Editing a nanobody against holo-[acyl-carrier-protein] synthase

The starting design is a 113-residue nanobody (VHH) directed at holo-[acyl-carrier-protein] synthase from Abyssicoccus albus. All structures and changes in binding described here are computed, and none is confirmed by measurement. Residues are numbered sequentially along each chain, without an antibody numbering scheme.

Target sequence: MIVGVGTDITTVSRFERIIEKNARFAAKILTPSELSVYNDKKGMNQLQYLAGRFAVKEAVAKAFGTGIGELNFQHIECLNNELGAPIVNVINNRIDSRYHNLMIHASISHNEDQVVAFVVIEEECVE

Starting binder: EVQLVESGGGVVQPGGSLRLSCVASRITDDIFYMAWYRQTPGNQRDWLATITYNGSTYYADSVKGRFTVSRDNAKNTVYLQMNSLRPEDTALYYCRDQLNEYWGQGTLVTVSS

Backbone model:
Amino acid sequence: MIVGVGTDITTVSRFERIIEKNARFAAKILTPSELSVYNDKKGMNQLQYLAGRFAVKEAVAKAFGTGIGELNFQHIECLNNELGAPIVNVINNRIDSRYHNLMIHASISHNEDQVVAFVVIEEECVE
Amino acid sequence: EVQLVESGGGVVQPGGSLRLSCVASRITDDIFYMAWYRQTPGNQRDWLATITYNGSTYYADSVKGRFTVSRDNAKNTVYLQMNSLRPEDTALYYCRDQLNEYWGQGTLVTVSS
Repeated sequence: MIVGVGTDITTVSRFERIIEKNARFAAKILTPSELSVYNDKKGMNQLQYLAGRFAVKEAVAKAFGTGIGELNFQHIECLNNELGAPIVNVINNRIDSRYHNLMIHASISHNEDQVVAFVVIEEECVE
Repeated sequence: EVQLVESGGGVVQPGGSLRLSCVASRITDDIFYMAWYRQTPGNQRDWLATITYNGSTYYADSVKGRFTVSRDNAKNTVYLQMNSLRPEDTALYYCRDQLNEYWGQGTLVTVSS
């Protein structure tokens, strides 16, 4: 059963100016594992990665109905499987346990300057 | 670095209203999230509401329909309008910069029965 949907669109070039002004910004958005991936990237790929993860986490928070509040950027982790598909998890056990029993599906698309994320949260089917 | 100062707390009767203010020393990033929390003695701070950089608002179920978060960008100020106040709303109210994790000093709200 679908319990929430969320979407977010953001401008990639915005992040270039933000990280120039605040060197710690990426570490506030990205989990340690995501930050490791980010730091291995350069130029536009690095900015697109940051913007994509930001968009996914905003979309997740919208899908839960809370926005960024109790559920924060460090509580949501989006890594990639071997096929490059995003894999999204809630990684903080202090968040309501019902959120840990949910499937989070995400899709990320971008052009040169825009990133869009779409998130569907579904509950396990009752047998 | 952001300094946050809450004000507007006080004593109010049940059913009354109060408006809290949070003045930020500056908001330097294009992306920011400002939130209100409250705390009773011996308990953790509870999230109440968030207003985002693009004007979206979100509320905890306990206050939805009674509380409204808003902001005035020209004054670097975030507001919490509290209506239909109940004795259980008695708490120390904090604003927080969610992304940078800065807290204000808090403002006390007492709803006397």

The binder sits across a helical surface and a neighbouring glycine-rich loop. In CDR1, I31 rests against target R14, F15, I18 and F54, while Y33 lies against target F54, E58, I68 and F73 and hydrogen-bonds to that glutamate. Y53 in CDR2 also touches target F54, and L99 in CDR3 meets target F25, K28 and F73.

Along the target loop, binder W47, a framework residue, covers T66, G69 and E70, and binder Y58 covers T66 and G67. Binder T50 and Q98 hydrogen-bond to the backbone of target I68 and G69, respectively.

The first candidate carries I31V and Y53H, and the predicted effect on binding is strongly negative. V31 keeps none of the isoleucine's contacts with target R14, F15, I18 and F54. H53 gives up target F54 for a hydrogen bond to target R14. Both side chains are smaller, and the lost nonpolar contact probably outweighs the new bond. The starting design remains the best design so far.

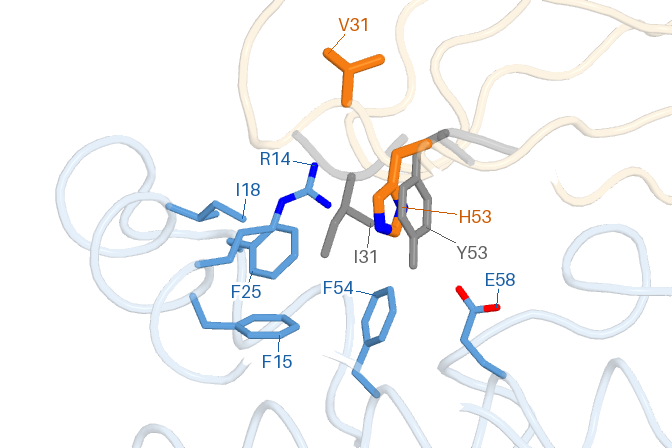
I31V and Y53H near target R14, F15, I18 and F54, with old side chains in gray, new ones in orange and target residues in blue. These views use one predicted model apiece and draw its polar contacts as dashes; the description keeps to bonds found in a majority of the models.

After S56D and L99I, the predicted affinity is higher. Position 56 in CDR2 has no lasting target contact before or after. I99 keeps target F25 and F73 and exchanges K28 for I29, so its branching may suit this hydrophobic patch. Nearby, binder N100 gains a hydrogen bond to target N22 and binder E101 a salt bridge to target K28, while binder Y53 loosens from target F54. Neither edit is tested alone, and both carry forward in the best design so far.

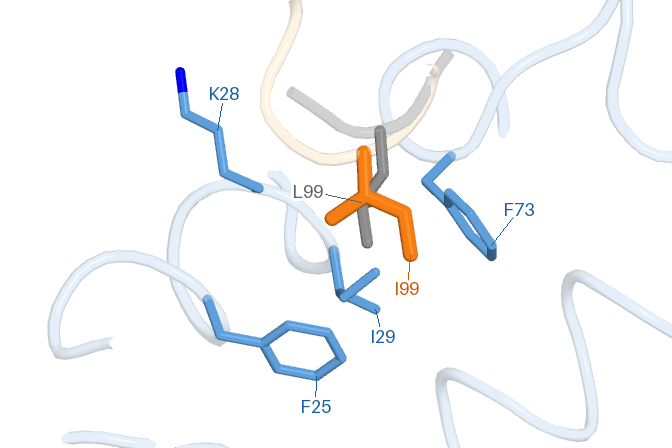
L99I beside target F25, K28, I29 and F73.

The candidate with D29S and Y58N is compared with this design, and its predicted binding is judged worse. In CDR1, D29 hydrogen-bonds to target N22, whereas serine only grazes target I18 and K21. Binder N58 leaves target T66 and G67 and just brushes K62. The pose shifts, and binder W47 and T50 lose contacts with the target loop, which may contribute. The edits are dropped.

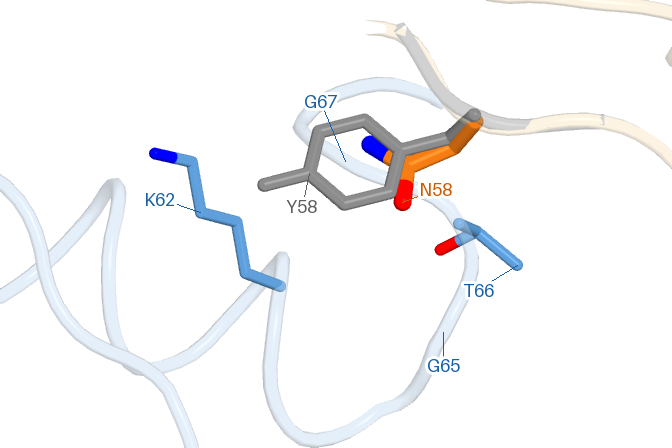
Y58N near target K62, T66 and G67, with the old binder laid onto the new pose.

I31T and Y33K against the best design so far: much weaker, by prediction. The more polar T31 loses the patch around target F15 and I18. K33 forms a salt bridge with target E58 and still touches F73, but leaves F54 and I68. In the shifted pose, binder T50 and Q98 lose their hydrogen bonds to the target loop. The new charge pair apparently cannot cover these losses, and neither edit is kept.

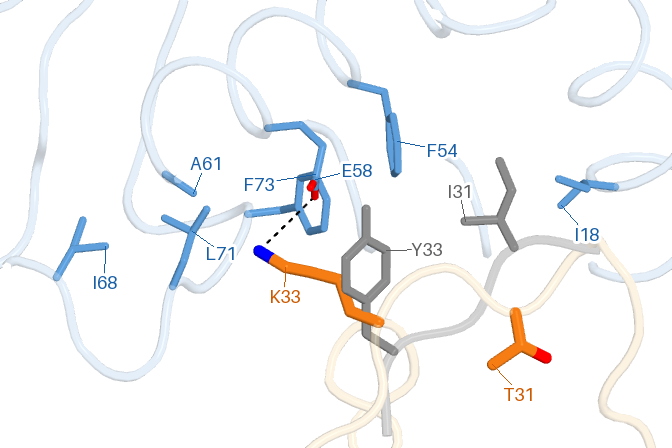
Y33K and I31T near target I18, F54, E58, I68 and F73.

Consider D30Q and Y53V. Relative to the best design so far, the predicted affinity is lowered. D30 in CDR1 forms a salt bridge with target R17 and touches R14 and I18, and neutral glutamine holds none of these. Binder Y53 only skims target R14 and F54, and valine skims R14 alone. Binder I31 also slips off target R14, F15 and F54, suggesting a wider loosening of CDR1. The pair is set aside.

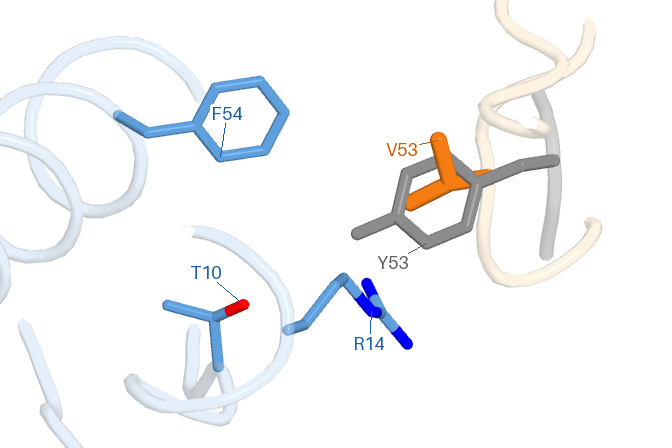
Y53V near target T10, R14 and F54.

With Y58N and R96G, the predicted effect on binding is roughly neutral. This time binder N58 retains target T66 and G67 and hydrogen-bonds to the backbone of I68, a bond that binder T50 loses. Glycine at 96 in CDR3 removes only a faint contact with target N72. The exposed loop backbone seems able to accept a small polar partner in place of the ring. The best design so far is unchanged.

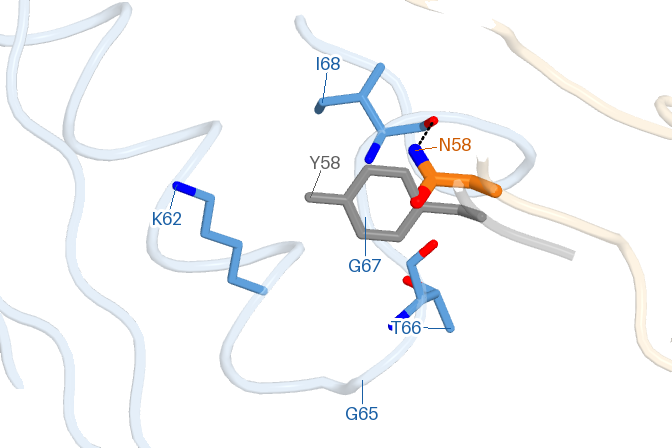
Y58N beside target T66, G67 and I68.

After Y33A and N100D, the computed affinity is much lower. Alanine reaches none of the tyrosine's partners, target F54, E58, I68 and F73. D100 loses the hydrogen bond to target N22 and only grazes K28. The binder moves, bringing its F32 against target I18 and F25 and pulling its I31 off target R14, F15 and I18. The rearrangement seems not to replace what is lost, and the edits are discarded.

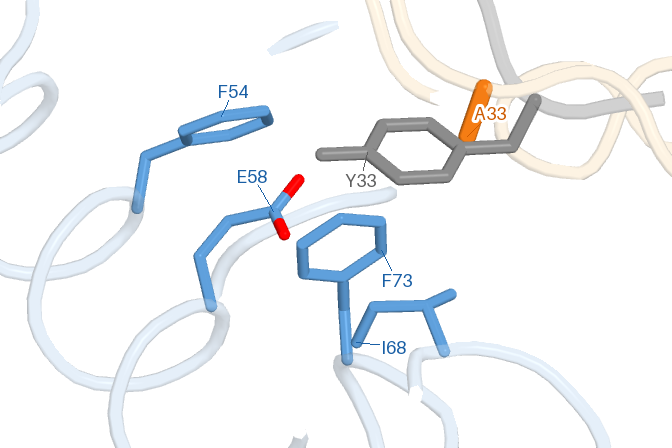
Y33A facing target F54, E58, I68 and F73.

The next candidate has Y33D and E101F, and its predicted binding is judged about equivalent. D33 loses the ring's contacts and puts a negative charge near target E58. F101 trades the salt bridge with target K28 for contact with N72. The pose shifts, with binder F32 again meeting target I18 and F25 as binder I31 withdraws. These contacts do not explain why binding holds up. Neither edit is adopted.

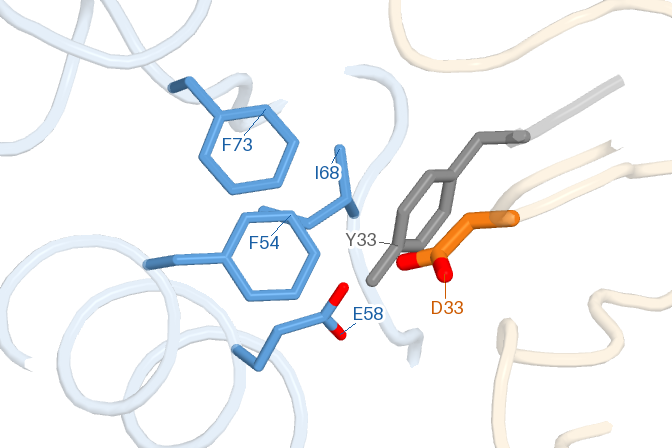
Y33D near target F54, E58, I68 and F73.

D29E and I99Q against the best design so far: predicted to be far weaker. The complex cannot be placed reliably, so the new contacts are unknown. Glutamate lengthens the side chain that bonds to target N22, and glutamine offers a polar amide to target F25, I29 and F73. Either could be responsible, and both are dropped.

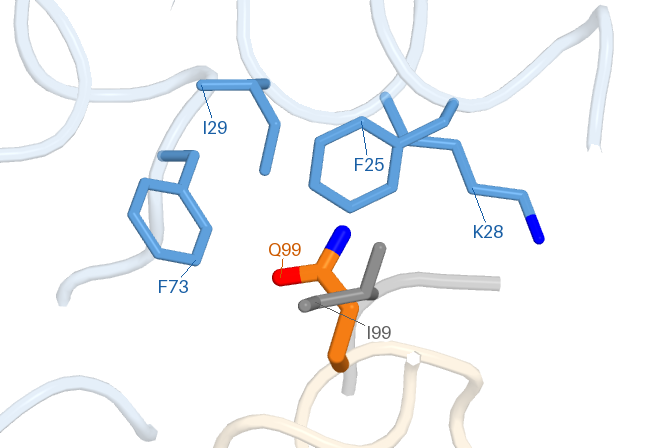
I99Q with target F25, K28, I29 and F73.

Consider D29F and I31L. The modelled affinity is sharply lowered. Phenylalanine cannot make the aspartate's hydrogen bond to target N22 and finds no other partner. L31 holds none of target R14, F15, I18 and F54, despite being as large and hydrophobic as isoleucine. Shape may therefore matter at 31, though the second edit clouds that inference. The best design so far stands.

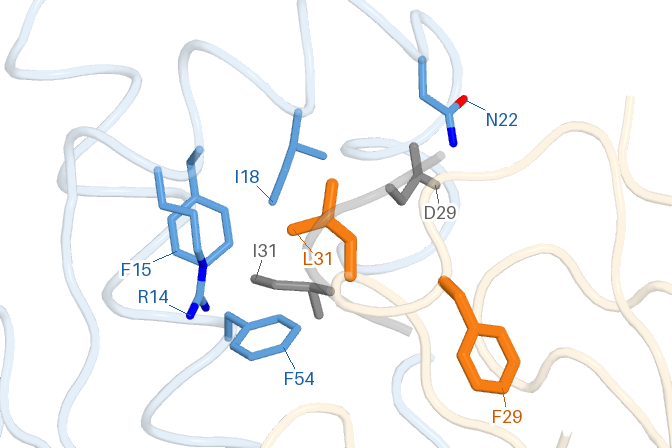
I31L and D29F near target R14, F15, I18, N22 and F54.

For Y33P and T50F, the predicted effect on binding is strongly negative. P33 touches target F54, L71 and F73 but cannot hydrogen-bond to E58. F50 lacks the hydroxyl that bonds to the backbone of target I68 and only brushes A61. In the shifted pose, binder Y58 and Q98 lose contacts with the target loop, perhaps because the bulky ring displaces them. Neither edit goes forward.

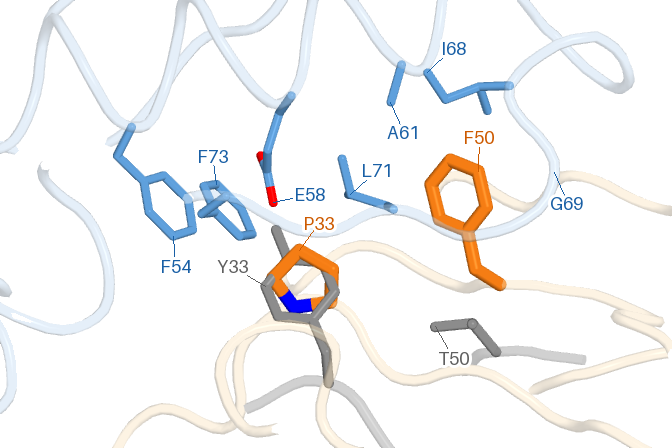
Y33P and T50F near target F54, E58, A61, I68, L71 and F73.

After D30E and Y102R, the predicted affinity is about the same. E30 preserves the salt bridge with target R17 and the contact with I18, so either acid appears to serve here. R102 in CDR3 loses the tyrosine's hydrogen bond to target R24. Elsewhere, binder Y33 and Y37 gain hydrogen bonds to the target loop while binder Q98 loses one. The best design so far is retained.

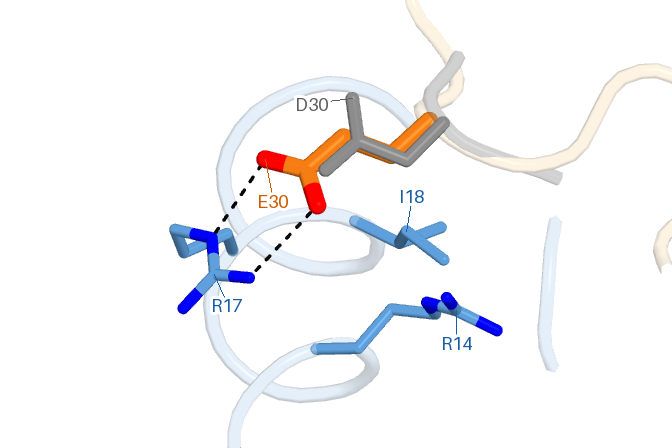
D30E beside target R14, R17 and I18.

The candidate with I31D and I99T is assessed next, and its predicted binding is judged far worse. No dependable pose emerges. The edits put a charge where the binder meets target F15, I18 and F54, and a smaller, polar group where it meets target F25, I29 and F73. Both patches are probably poorly served by groups that prefer water. The edits are discarded.

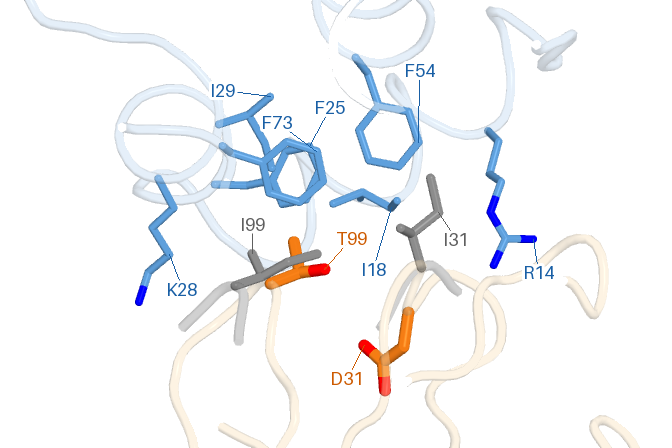
I31D and I99T with target R14, I18, F25, I29, F54 and F73.

D29Y and Y53I against the best design so far: weaker, as computed. Y29 lies against target K21 instead of hydrogen-bonding to N22. I53 makes firmer contact with target R14 and F54 than the tyrosine does, but the pose shifts and binder I31 loses target R14, F15 and I18. The local gain may come at the expense of CDR1, and the pair is not kept.

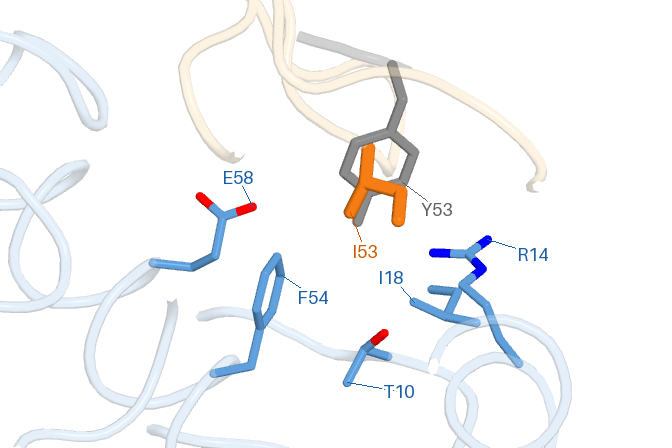
Y53I near target R14, I18 and F54.

Consider T52N and N54R, both in CDR2. The predicted affinity is raised. Neither original residue has a lasting target contact, and N52 only grazes target E58. Binder R54, however, reaches a target strand, forming a salt bridge with D8 and a hydrogen bond to the backbone of I9. These bonds plausibly outweigh its nearness to the positive target K62, although the edits are not separated. Binder I99 also gains contact with target K28. Both edits join S56D and L99I in the best design so far.

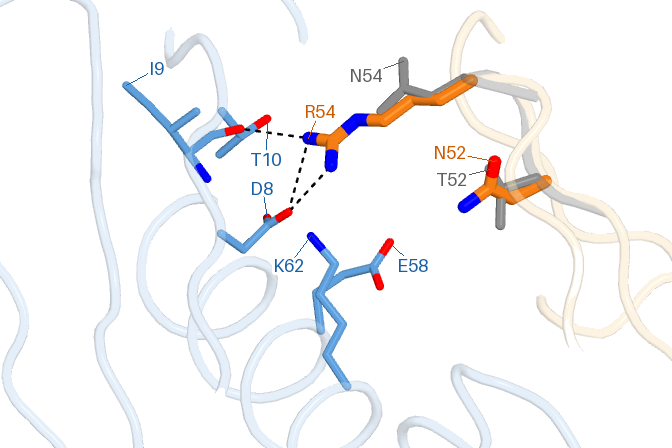
N54R and T52N near target D8, I9, E58 and K62.

With D29L and I99G, the predicted effect on binding is strongly negative. Leucine cannot hydrogen-bond to target N22. Glycine, with no side chain, vacates target F25, I29 and F73 and keeps only a faint touch on K28. Binder D30 and I31 lose contacts too, so both CDR1 and CDR3 seem to loosen. The edits are dropped.

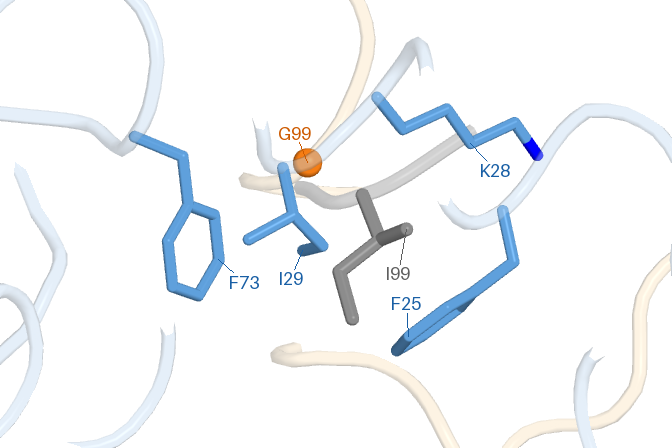
I99G facing target F25, K28, I29 and F73.

After I99D and N100E, the predicted affinity is far lower. D99 abandons the hydrophobic patch and merely brushes target K28, and E100 loses the hydrogen bond to target N22. Binder Q98 loses its bonds to target G69 and N72, and binder E101 its salt bridge to target K28. A run of acids probably unseats CDR3 from this largely nonpolar surface. Neither edit is kept.

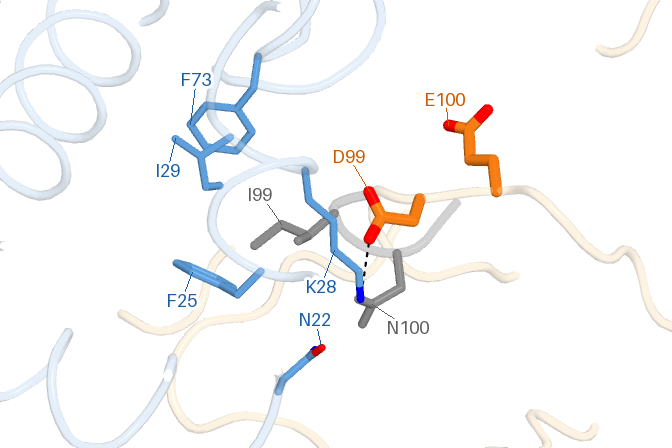
I99D and N100E near target N22, F25, K28, I29 and F73.

The candidate with D30G and R96L is weighed against the best design so far, and its predicted binding is judged worse. G30 loses the salt bridge to target R17 and only skims R14 and I18, and binder D29 loses its bond to target N22. L96 gives up just a slight touch on target N72, so the missing acid is the likelier cause, though unproven. The edits are set aside.

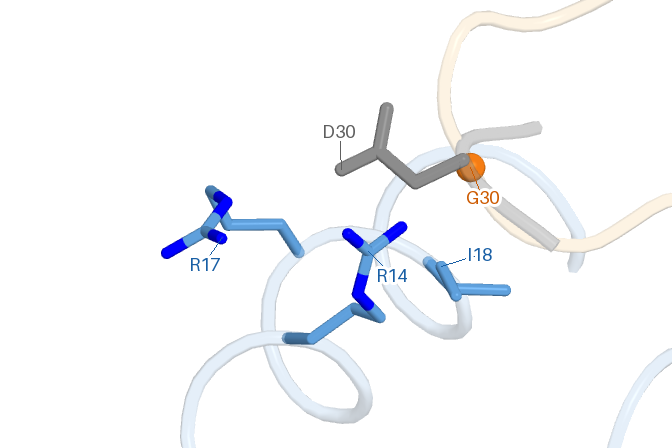
D30G near target R14, R17 and I18.

The best design overall carries T52N, N54R, S56D and L99I. Its interface is modelled with confidence, and it is predicted to bind far better than the starting design.

Final binder: EVQLVESGGGVVQPGGSLRLSCVASRITDDIFYMAWYRQTPGNQRDWLATINYRGDTYYADSVKGRFTVSRDNAKNTVYLQMNSLRPEDTALYYCRDQINEYWGQGTLVTVSS

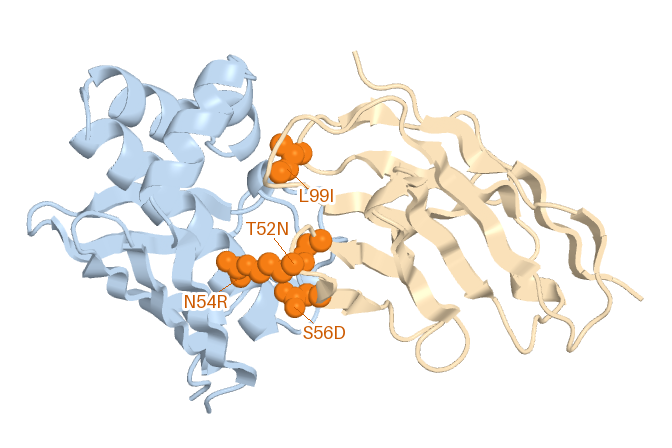
The final complex, with the target in pale blue, the binder in pale orange and side chains that differ from the start as orange spheres.

Against this target, the predictions favor isoleucine on each of two hydrophobic patches: binder I31 against target F15, I18 and F54, and binder I99 against target F25, I29 and F73. Smaller or polar replacements at either position, and even leucine at 31, accompany large predicted losses, though always alongside a second edit. Between the patches, binder Y33 offers a ring to target F54 and F73 and a hydroxyl to E58. Its only tolerated replacement is aspartate, paired with E101F in a different pose.

Around this core, the predictions favor matched polar partners: binder D29 and N100 for target N22, an acid at binder 30 for target R17, binder E101 for target K28, and binder R54, introduced with N52, for target D8 and the I9 backbone. Along the glycine-rich loop, they favor coverage by binder W47 and Y58, with backbone hydrogen bonds from binder T50 and Q98. Asparagine at binder 58 is tolerated in one pairing, and positions 96 and 102 appear more forgiving. The changes to avoid, on these predictions, are replacing binder D29 or Y53, removing the charge at 30, putting bulk at 50, and shrinking either isoleucine or making it polar.